Side-chain requirements of a minibinder against a CRM domain

The target was a CRM domain-containing protein from Nitrosomonadaceae, possibly represented here by a single domain.

Target sequence: MLEITLAHRLSLRSLAHTINPTVIVSKKGLSENIIKELDQRLRNHELIKIRVLIDDRGTREVLFTEICESLMAAPIQHVGKILIIYRPKPEETKNLAKNKFFKKRELRRTKRSFQS

The starting design was a helical minibinder of 93 residues: NPQEEINRRIAKAIIGKLMSYLLAGQLDEARKFNEEFEKMDLTASILQFAISFSEDANFYIEDHEEDLEMKKEILEIFDDFDNIADRKLEELQ

Structure prediction before any mutation:
């Protein structure tokens, strides 16, 4: 599973209050299809909530570990029947998105001082 | 939708009652309330709102209850509530 600092984990807990959507894991537990769906969700959204319909908290804790190990994700919090996990996007993808953001930001923030 | 808002208010009252027992330290009363909740004939809409409010309550308790033994008991009572709500919703589907 992914390891992160305590400070990073606490900041992600704060952000988790605002996130949607939620993936649902039924009483049947994990399957290859569920792992693939979670992987796809993490590729699109680095921080996600999972609702687990399994009644036993101890079983949900085991599932939490299994999910994070399978996906190389960081466990953020287990609250009630909710599991919160984090996996940063690959650096190449973040660099492409970051470069587009900075180019757009620079164009908008470049003052037209010769206009004024 | 007026009916959806009524259903939301019903669910909020259900969670509010449970929470009032728990915040007063009345754990036995909260457990008895879960037994009454189990007997209630509720629509899927009301159950879905109750699950959502229960999630909010769980986050609140995790963040604000500092007594670890009390927190554990309160969260276990919410687990029971959530399990009842999930079972009821499954029976309607």
């Amino acid at each position: 599973m992914l390891e992160i600092t305590l400070a990073h984990r606490l900041s992600l807990r704060s952000l988790a209050h605002t996130i949607n959507p939620t993936v649902i894991v039924s009483k049947k537990g994990l399957s290859e299809n569920i792992i693939k769906e979670l992987d796809q969700r993490l590729r699109n959204h680095e921080l996600i909530k999972i609702r687990v319909l399994i009644d036993d908290r101890g079983t949900r804790e085991v599932l939490f570990t299994e999910i994070c190990e399978s996906l190389m994700a960081a466990p953020i919090q287990h609250v009630g029947k909710i599991l919160i996990i984090y996996r940063p996007k690959p650096e190449e993808t973040k660099n492409l998105a970051k470069n587009k953001f900075f180019k757009k930001r620079e164009l908008r923030r470049t003052k037209r001082s010769f206009q004024s | 939708n007026p009916q959806e808002e009524i259903n939301r208010r019903i669910a909020k009252a259900i969670i509010g009652k449970l929470m009032s027992y728990l915040l007063a330290g009345q754990l036995d009363e909260a457990r008895k309330f879960n037994e009454e909740f189990e007997k209630m004939d509720l629509t899927a809409s009301i159950l879905q709102f109750a699950i959502s409010f229960s999630e909010d309550a769980n986050f609140y308790i995790e963040d604000h209850e500092e007594d670890l033994e009390m927190k554990k008991e309160i969260l276990e009572i919410f687990d029971d509530f959530d399990n009842i709500a999930d079972r009821k919703l499954e029976e309607l589907q």

The site combined the target's strand residues Lys49, Arg51, Val79, Ile82 and Ile84 with Arg13, His17 and Arg60 in helices and Lys27, Asp55 and Lys81 in loops. The binder met it with helices 3 and 4. Each mutant was compared with the incumbent, the best design up to that point. All structures and outcomes were computed predictions and may not reflect real binding.

1. N58S with D86R was predicted to render the binder far less potent than the starting design. Binder Asn58 had rested on target Val79, and binder Asp86 had formed salt bridges with target Arg51 and Lys81. The mutant could not be placed reliably. An arginine facing two positive charges plausibly caused repulsion, although the serine may have contributed.

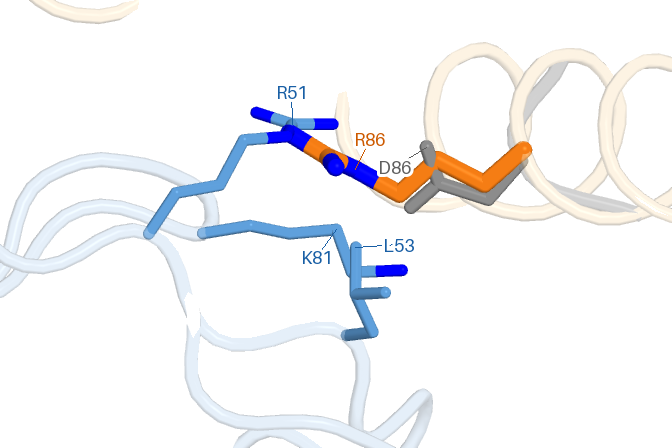
D86R beside target Arg51, Leu53 and Lys81, with the mutant laid onto the earlier pose (old side chain gray, new orange, target residues blue). Dashes in these pictures mark polar contacts in a single prediction; the text goes by what most predictions agree on, which may be fewer bonds.

2. With E55D and D79Q, predicted affinity improved. The shorter binder Asp55 kept the salt bridge to target Arg51 and the packing on Ile82, while binder Gln79 held target Arg60 by a hydrogen bond instead of a salt bridge. Elsewhere, binder Phe59, Asp63 and Asp86 gained contacts with target Ile82, His17 and Lys81, respectively, suggesting a closer fit. This mutant became the incumbent.

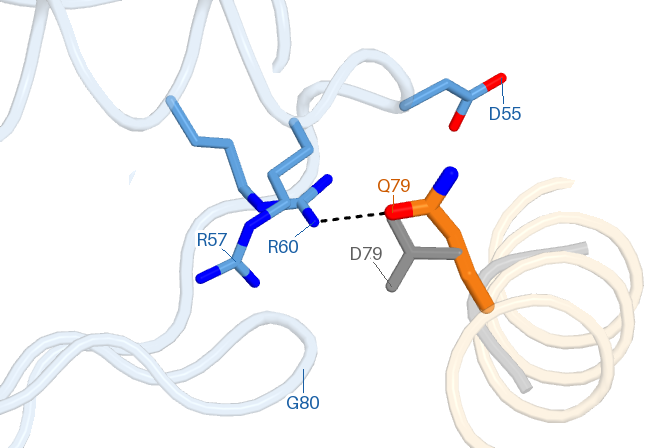
D79Q with target Asp55, Arg57, Arg60 and Gly80.

3. The I15V/E62F mutant looked like a large step backward in the predictions. Binder Ile15, in helix 1, had no steady target contact, whereas Glu62 had lain against target Val79. No dependable complex emerged. Phenylalanine may have fitted poorly there, or the smaller valine may have loosened the binder's fold.

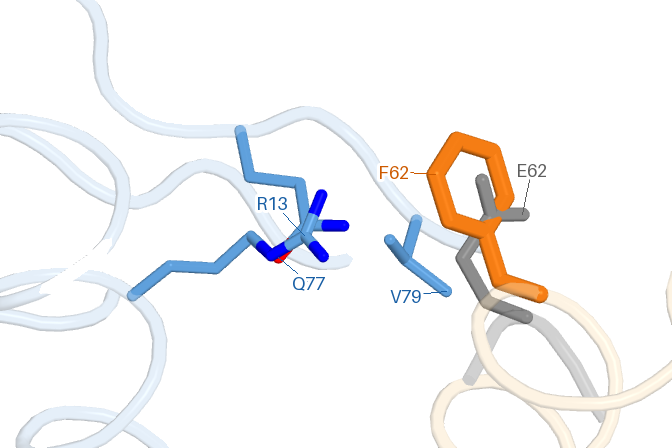
E62F with target Arg13, Gln77 and Val79.

4. The N58D/E62Q mutant was expected to bind far less avidly than the incumbent. Binder Asn58 had only grazed target Val79 and Gly80, next to the contact of binder Glu62 with Val79. The pair preserved shape and net charge, yet left the binding mode uncertain, so the position of the charge may have mattered.

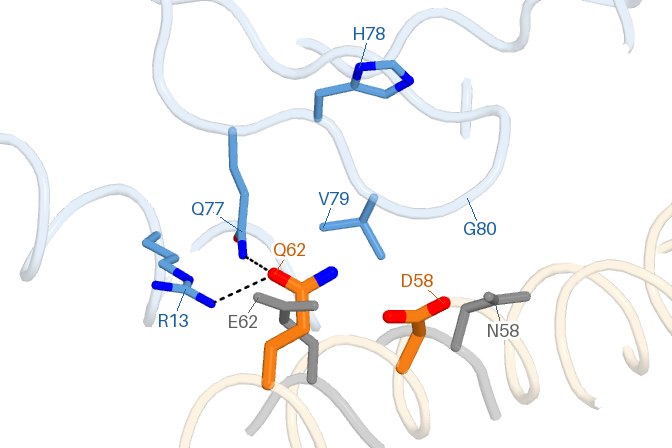
E62Q and N58D with target Arg13, Gln77, His78, Val79 and Gly80.

5. D55E with D63W was predicted to make the binder much less potent. Binder Asp55 had paired with target Arg51, and binder Asp63 with target Arg13 and His17. The new contacts could not be established. Since the starting design had accommodated Glu55, the likelier cause was the bulky, uncharged tryptophan replacing a salt-bridging acid.

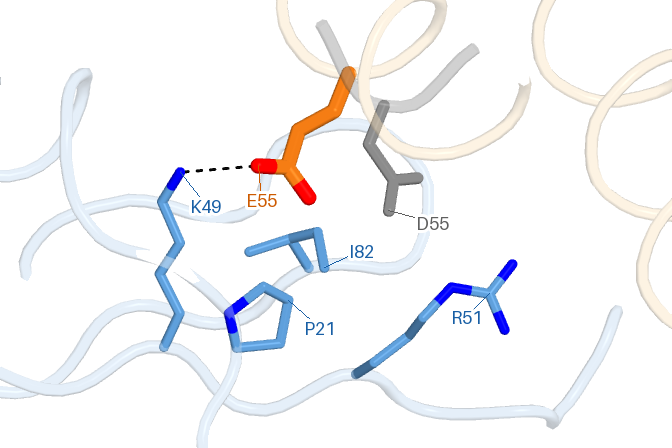
D55E with target Pro21, Lys49, Arg51 and Ile82.

6. Modelled affinity rose with E65V and E76D. Binder position 65 lay in a loop and position 76 in helix 4, and neither touched the target steadily before or after mutation. The contacts therefore did not explain the gain. Both mutations were carried forward in the new incumbent.

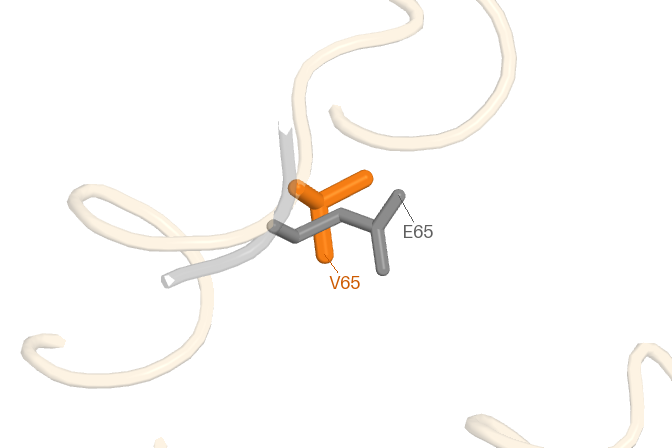
E65V, with no target residue close enough to be drawn.

7. The I51D/E90S mutant appeared, by prediction, to be a major setback. Binder Ile51 had packed against target Arg51, and binder Glu90 had formed a salt bridge with target Lys27. Although aspartate might in principle pair with arginine, no credible pose was found. Losing nonpolar packing and an ion pair together may have been too costly.

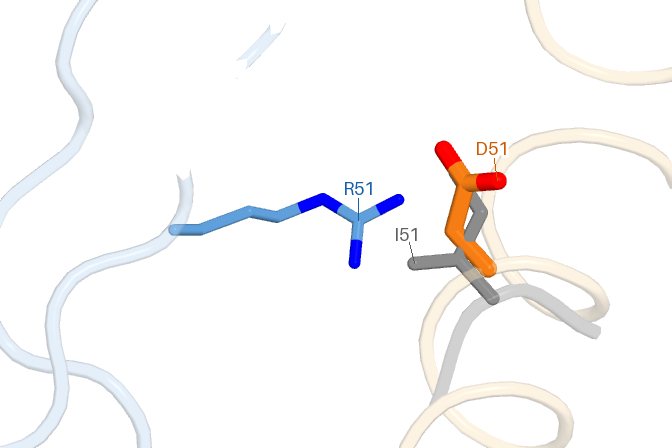
I51D with target Arg51.

8. The S52K/Q79D mutant was expected to bind more avidly than the incumbent, and replaced it. Restoring binder Asp79 turned the hydrogen bond with target Arg60 back into a salt bridge, while binder position 52, in helix 3, remained without steady contact. The recovered charge pair was the simplest explanation, and hinted that E55D had driven the gain in mutant 2, although neither was tested alone.

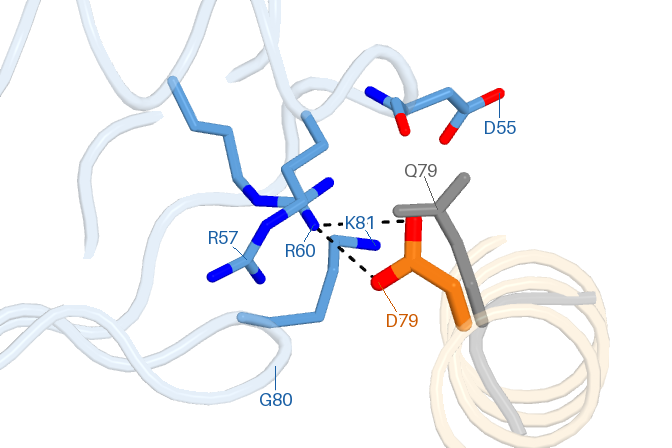
Q79D with target Asp55, Arg57, Arg60, Gly80 and Lys81.

9. N83Y with D86R was predicted to reduce potency sharply. Binder Asn83 had touched target Asp55 and hydrogen-bonded to Lys81, which binder Asp86 also engaged, along with Arg51. As in mutant 1, which shared D86R, the complex could not be modelled with confidence. This again suggested charge repulsion and left the tyrosine's own effect unknown.

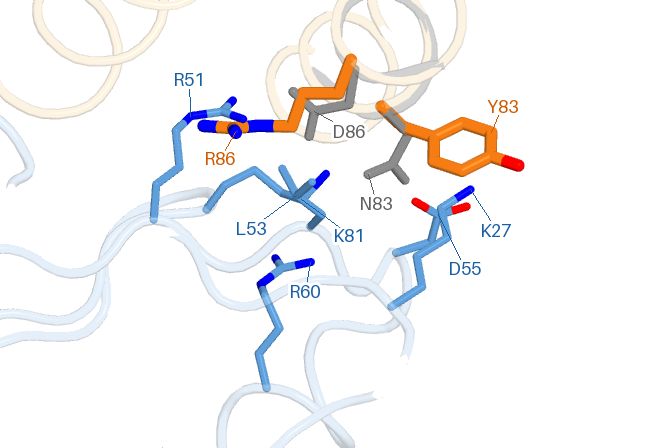
N83Y and D86R with target Lys27, Arg51, Leu53, Asp55, Arg60 and Lys81, the mutant laid onto the earlier pose.

10. Computed affinity fell steeply with D55E and E62S. Binder Glu55 still touched target Ile82, but its salt bridge moved from Arg51 to Lys49. Binder Ser62 left target Val79 and hydrogen-bonded to Gln77. The new polar contacts apparently did not compensate for those given up.

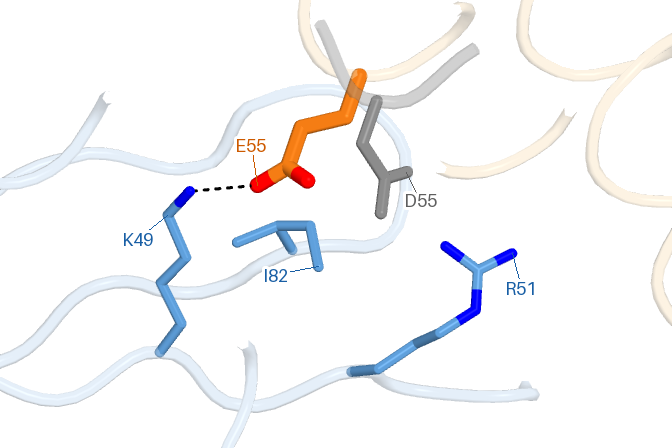
D55E with target Lys49, Arg51 and Ile82.

11. The D55W/N58M mutant looked far poorer than the incumbent in the predictions. Binder Asp55 had engaged target Arg51 and Ile82, and binder Asn58 had brushed target Val79 and Gly80. With two larger, hydrophobic side chains there, no trustworthy arrangement was obtained. Crowding and the missing partner for Arg51 were both plausible causes.

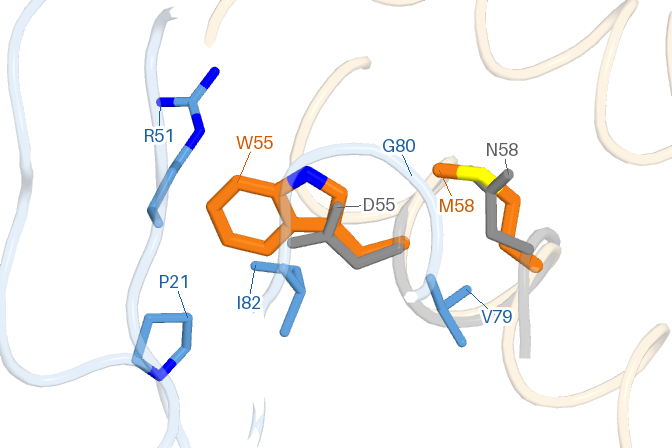
D55W and N58M with target Pro21, Arg51, Val79, Gly80 and Ile82.

12. The D63N/E90R mutant was expected to bind much less tightly. Binder Asn63 scarcely reached target Arg13, with which the aspartate had formed a salt bridge. Binder Arg90 lay against target Lys27, putting like charges where opposite ones had been, and binder Phe59 lost its packing on target Ile84. Both outlying salt bridges were gone, which probably loosened the interface.

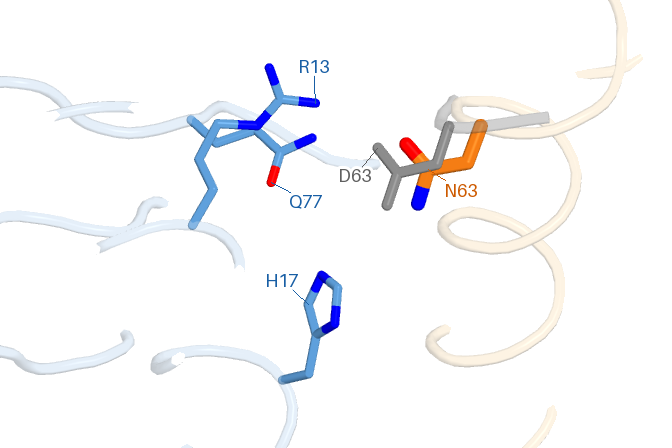
D63N with target Arg13, His17 and Gln77.

13. N58S with E62Q was predicted to leave the binder far less potent. Binder Ser58 touched target Val79 only faintly, much as the asparagine had, and binder Gln62 retained the packing on Val79. These small changes did not account for the loss, although removing an acid near so basic a surface may have weakened longer-range attraction.

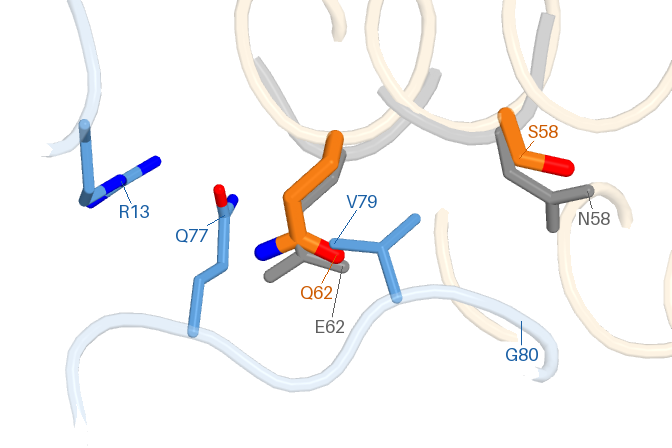
E62Q and N58S with target Arg13, Gln77, Val79 and Gly80.

14. Predicted affinity worsened greatly with K52E and E62Q. Binder position 52 still had no steady partner, while binder Gln62 left target Val79 and merely skimmed Gln77 and His78. Every mutant containing E62Q had fared badly, whatever accompanied it, which implicated the loss of that glutamate without excluding a role for Lys52.

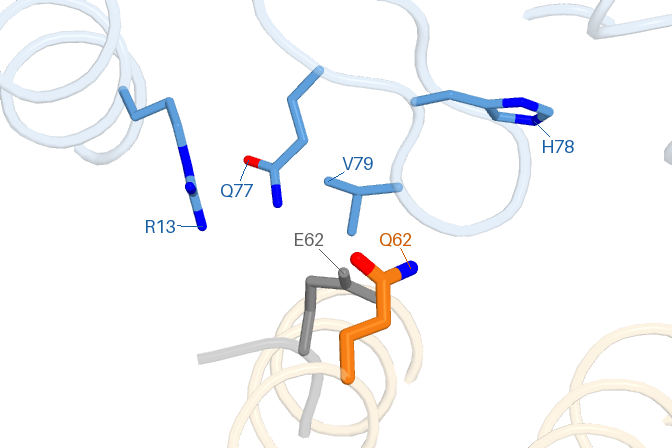
E62Q with target Arg13, Gln77, His78 and Val79.

15. The I51W/D86I mutant looked like a step backward in predicted binding. Binder Trp51 kept the packing on target Arg51 and extended it to Leu53. Binder Ile86 packed on target Leu53 and Lys81 but gave up both salt bridges, while binder Asp79 gained one with Lys81. The added contacts may have partly offset the lost charge, as the decline was milder than in the D86R mutants.

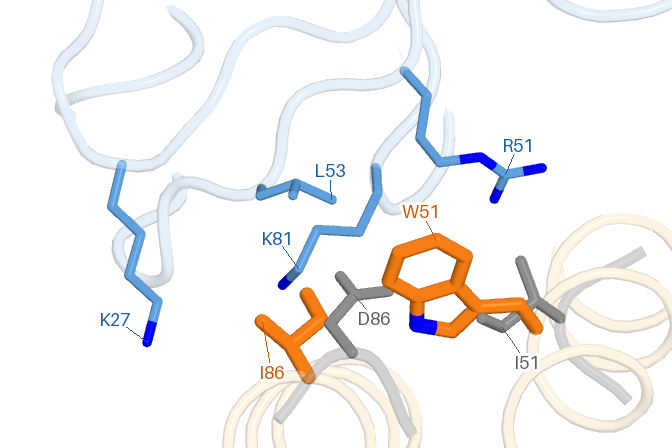
D86I and I51W with target Lys27, Arg51, Leu53 and Lys81.

16. The D55E/E90A mutant was expected to bind less avidly than the incumbent. Here binder Glu55 preserved the contacts with target Arg51 and Ile82, whereas binder Ala90 lost the salt bridge to target Lys27. That missing pair was the visible cost, although the longer side chain at position 55 may also have counted.

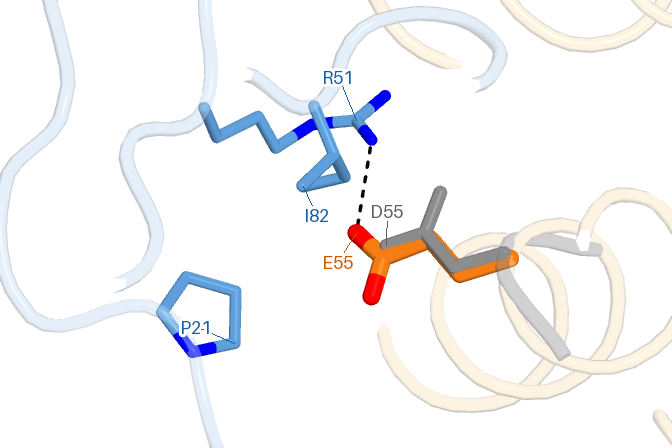
D55E with target Pro21, Arg51 and Ile82.

The best design was therefore mutant 8, which differed from the start by S52K, E55D, E65V and E76D. It had a confidently modelled interface and was predicted to bind far better than the starting design.

Final sequence: NPQEEINRRIAKAIIGKLMSYLLAGQLDEARKFNEEFEKMDLTASILQFAIKFSDDANFYIEDHVEDLEMKKEILDIFDDFDNIADRKLEELQ

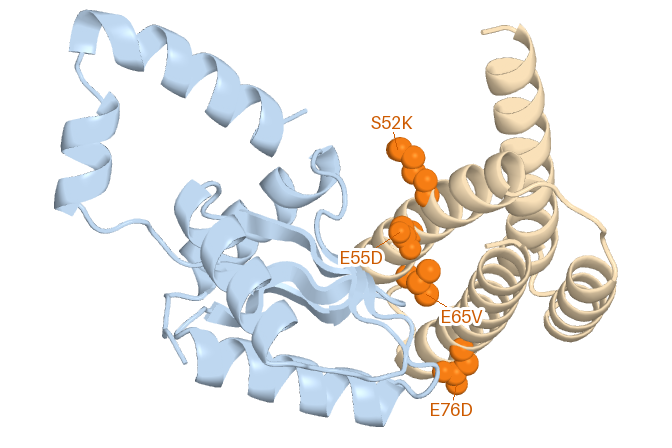
The final complex, with the target pale blue, the binder pale orange and side chains that differ from the start as orange spheres.

Because mutations came in pairs, the preferences of individual positions remained inferences. Overall, the predictions favored a binder that surrounded a small hydrophobic contact with well-placed acids. Binder Phe59, which was never varied, covered target Lys49, Val79, Ile82 and Ile84. Around it, binder Asp55 and Asp86 paired with target Arg51, Asp86 also with Lys81, Asp63 with Arg13, Asp79 with Arg60, and Glu90 with Lys27. Binder Ile51 supplied nonpolar packing on target Arg51, while binder Asp82 and Asn83 lay against target Lys81, the latter through a hydrogen bond.

The predictions also favored the shorter acid at binder position 55 and the retention of Glu62 and Asn58 beside target Val79, despite their modest contacts. They disfavored arginine at binder positions 86 and 90, removal of the acids at 62, 63, 86 and 90, and bulky aromatic replacements for the polar residues at 55, 62, 63 and 83.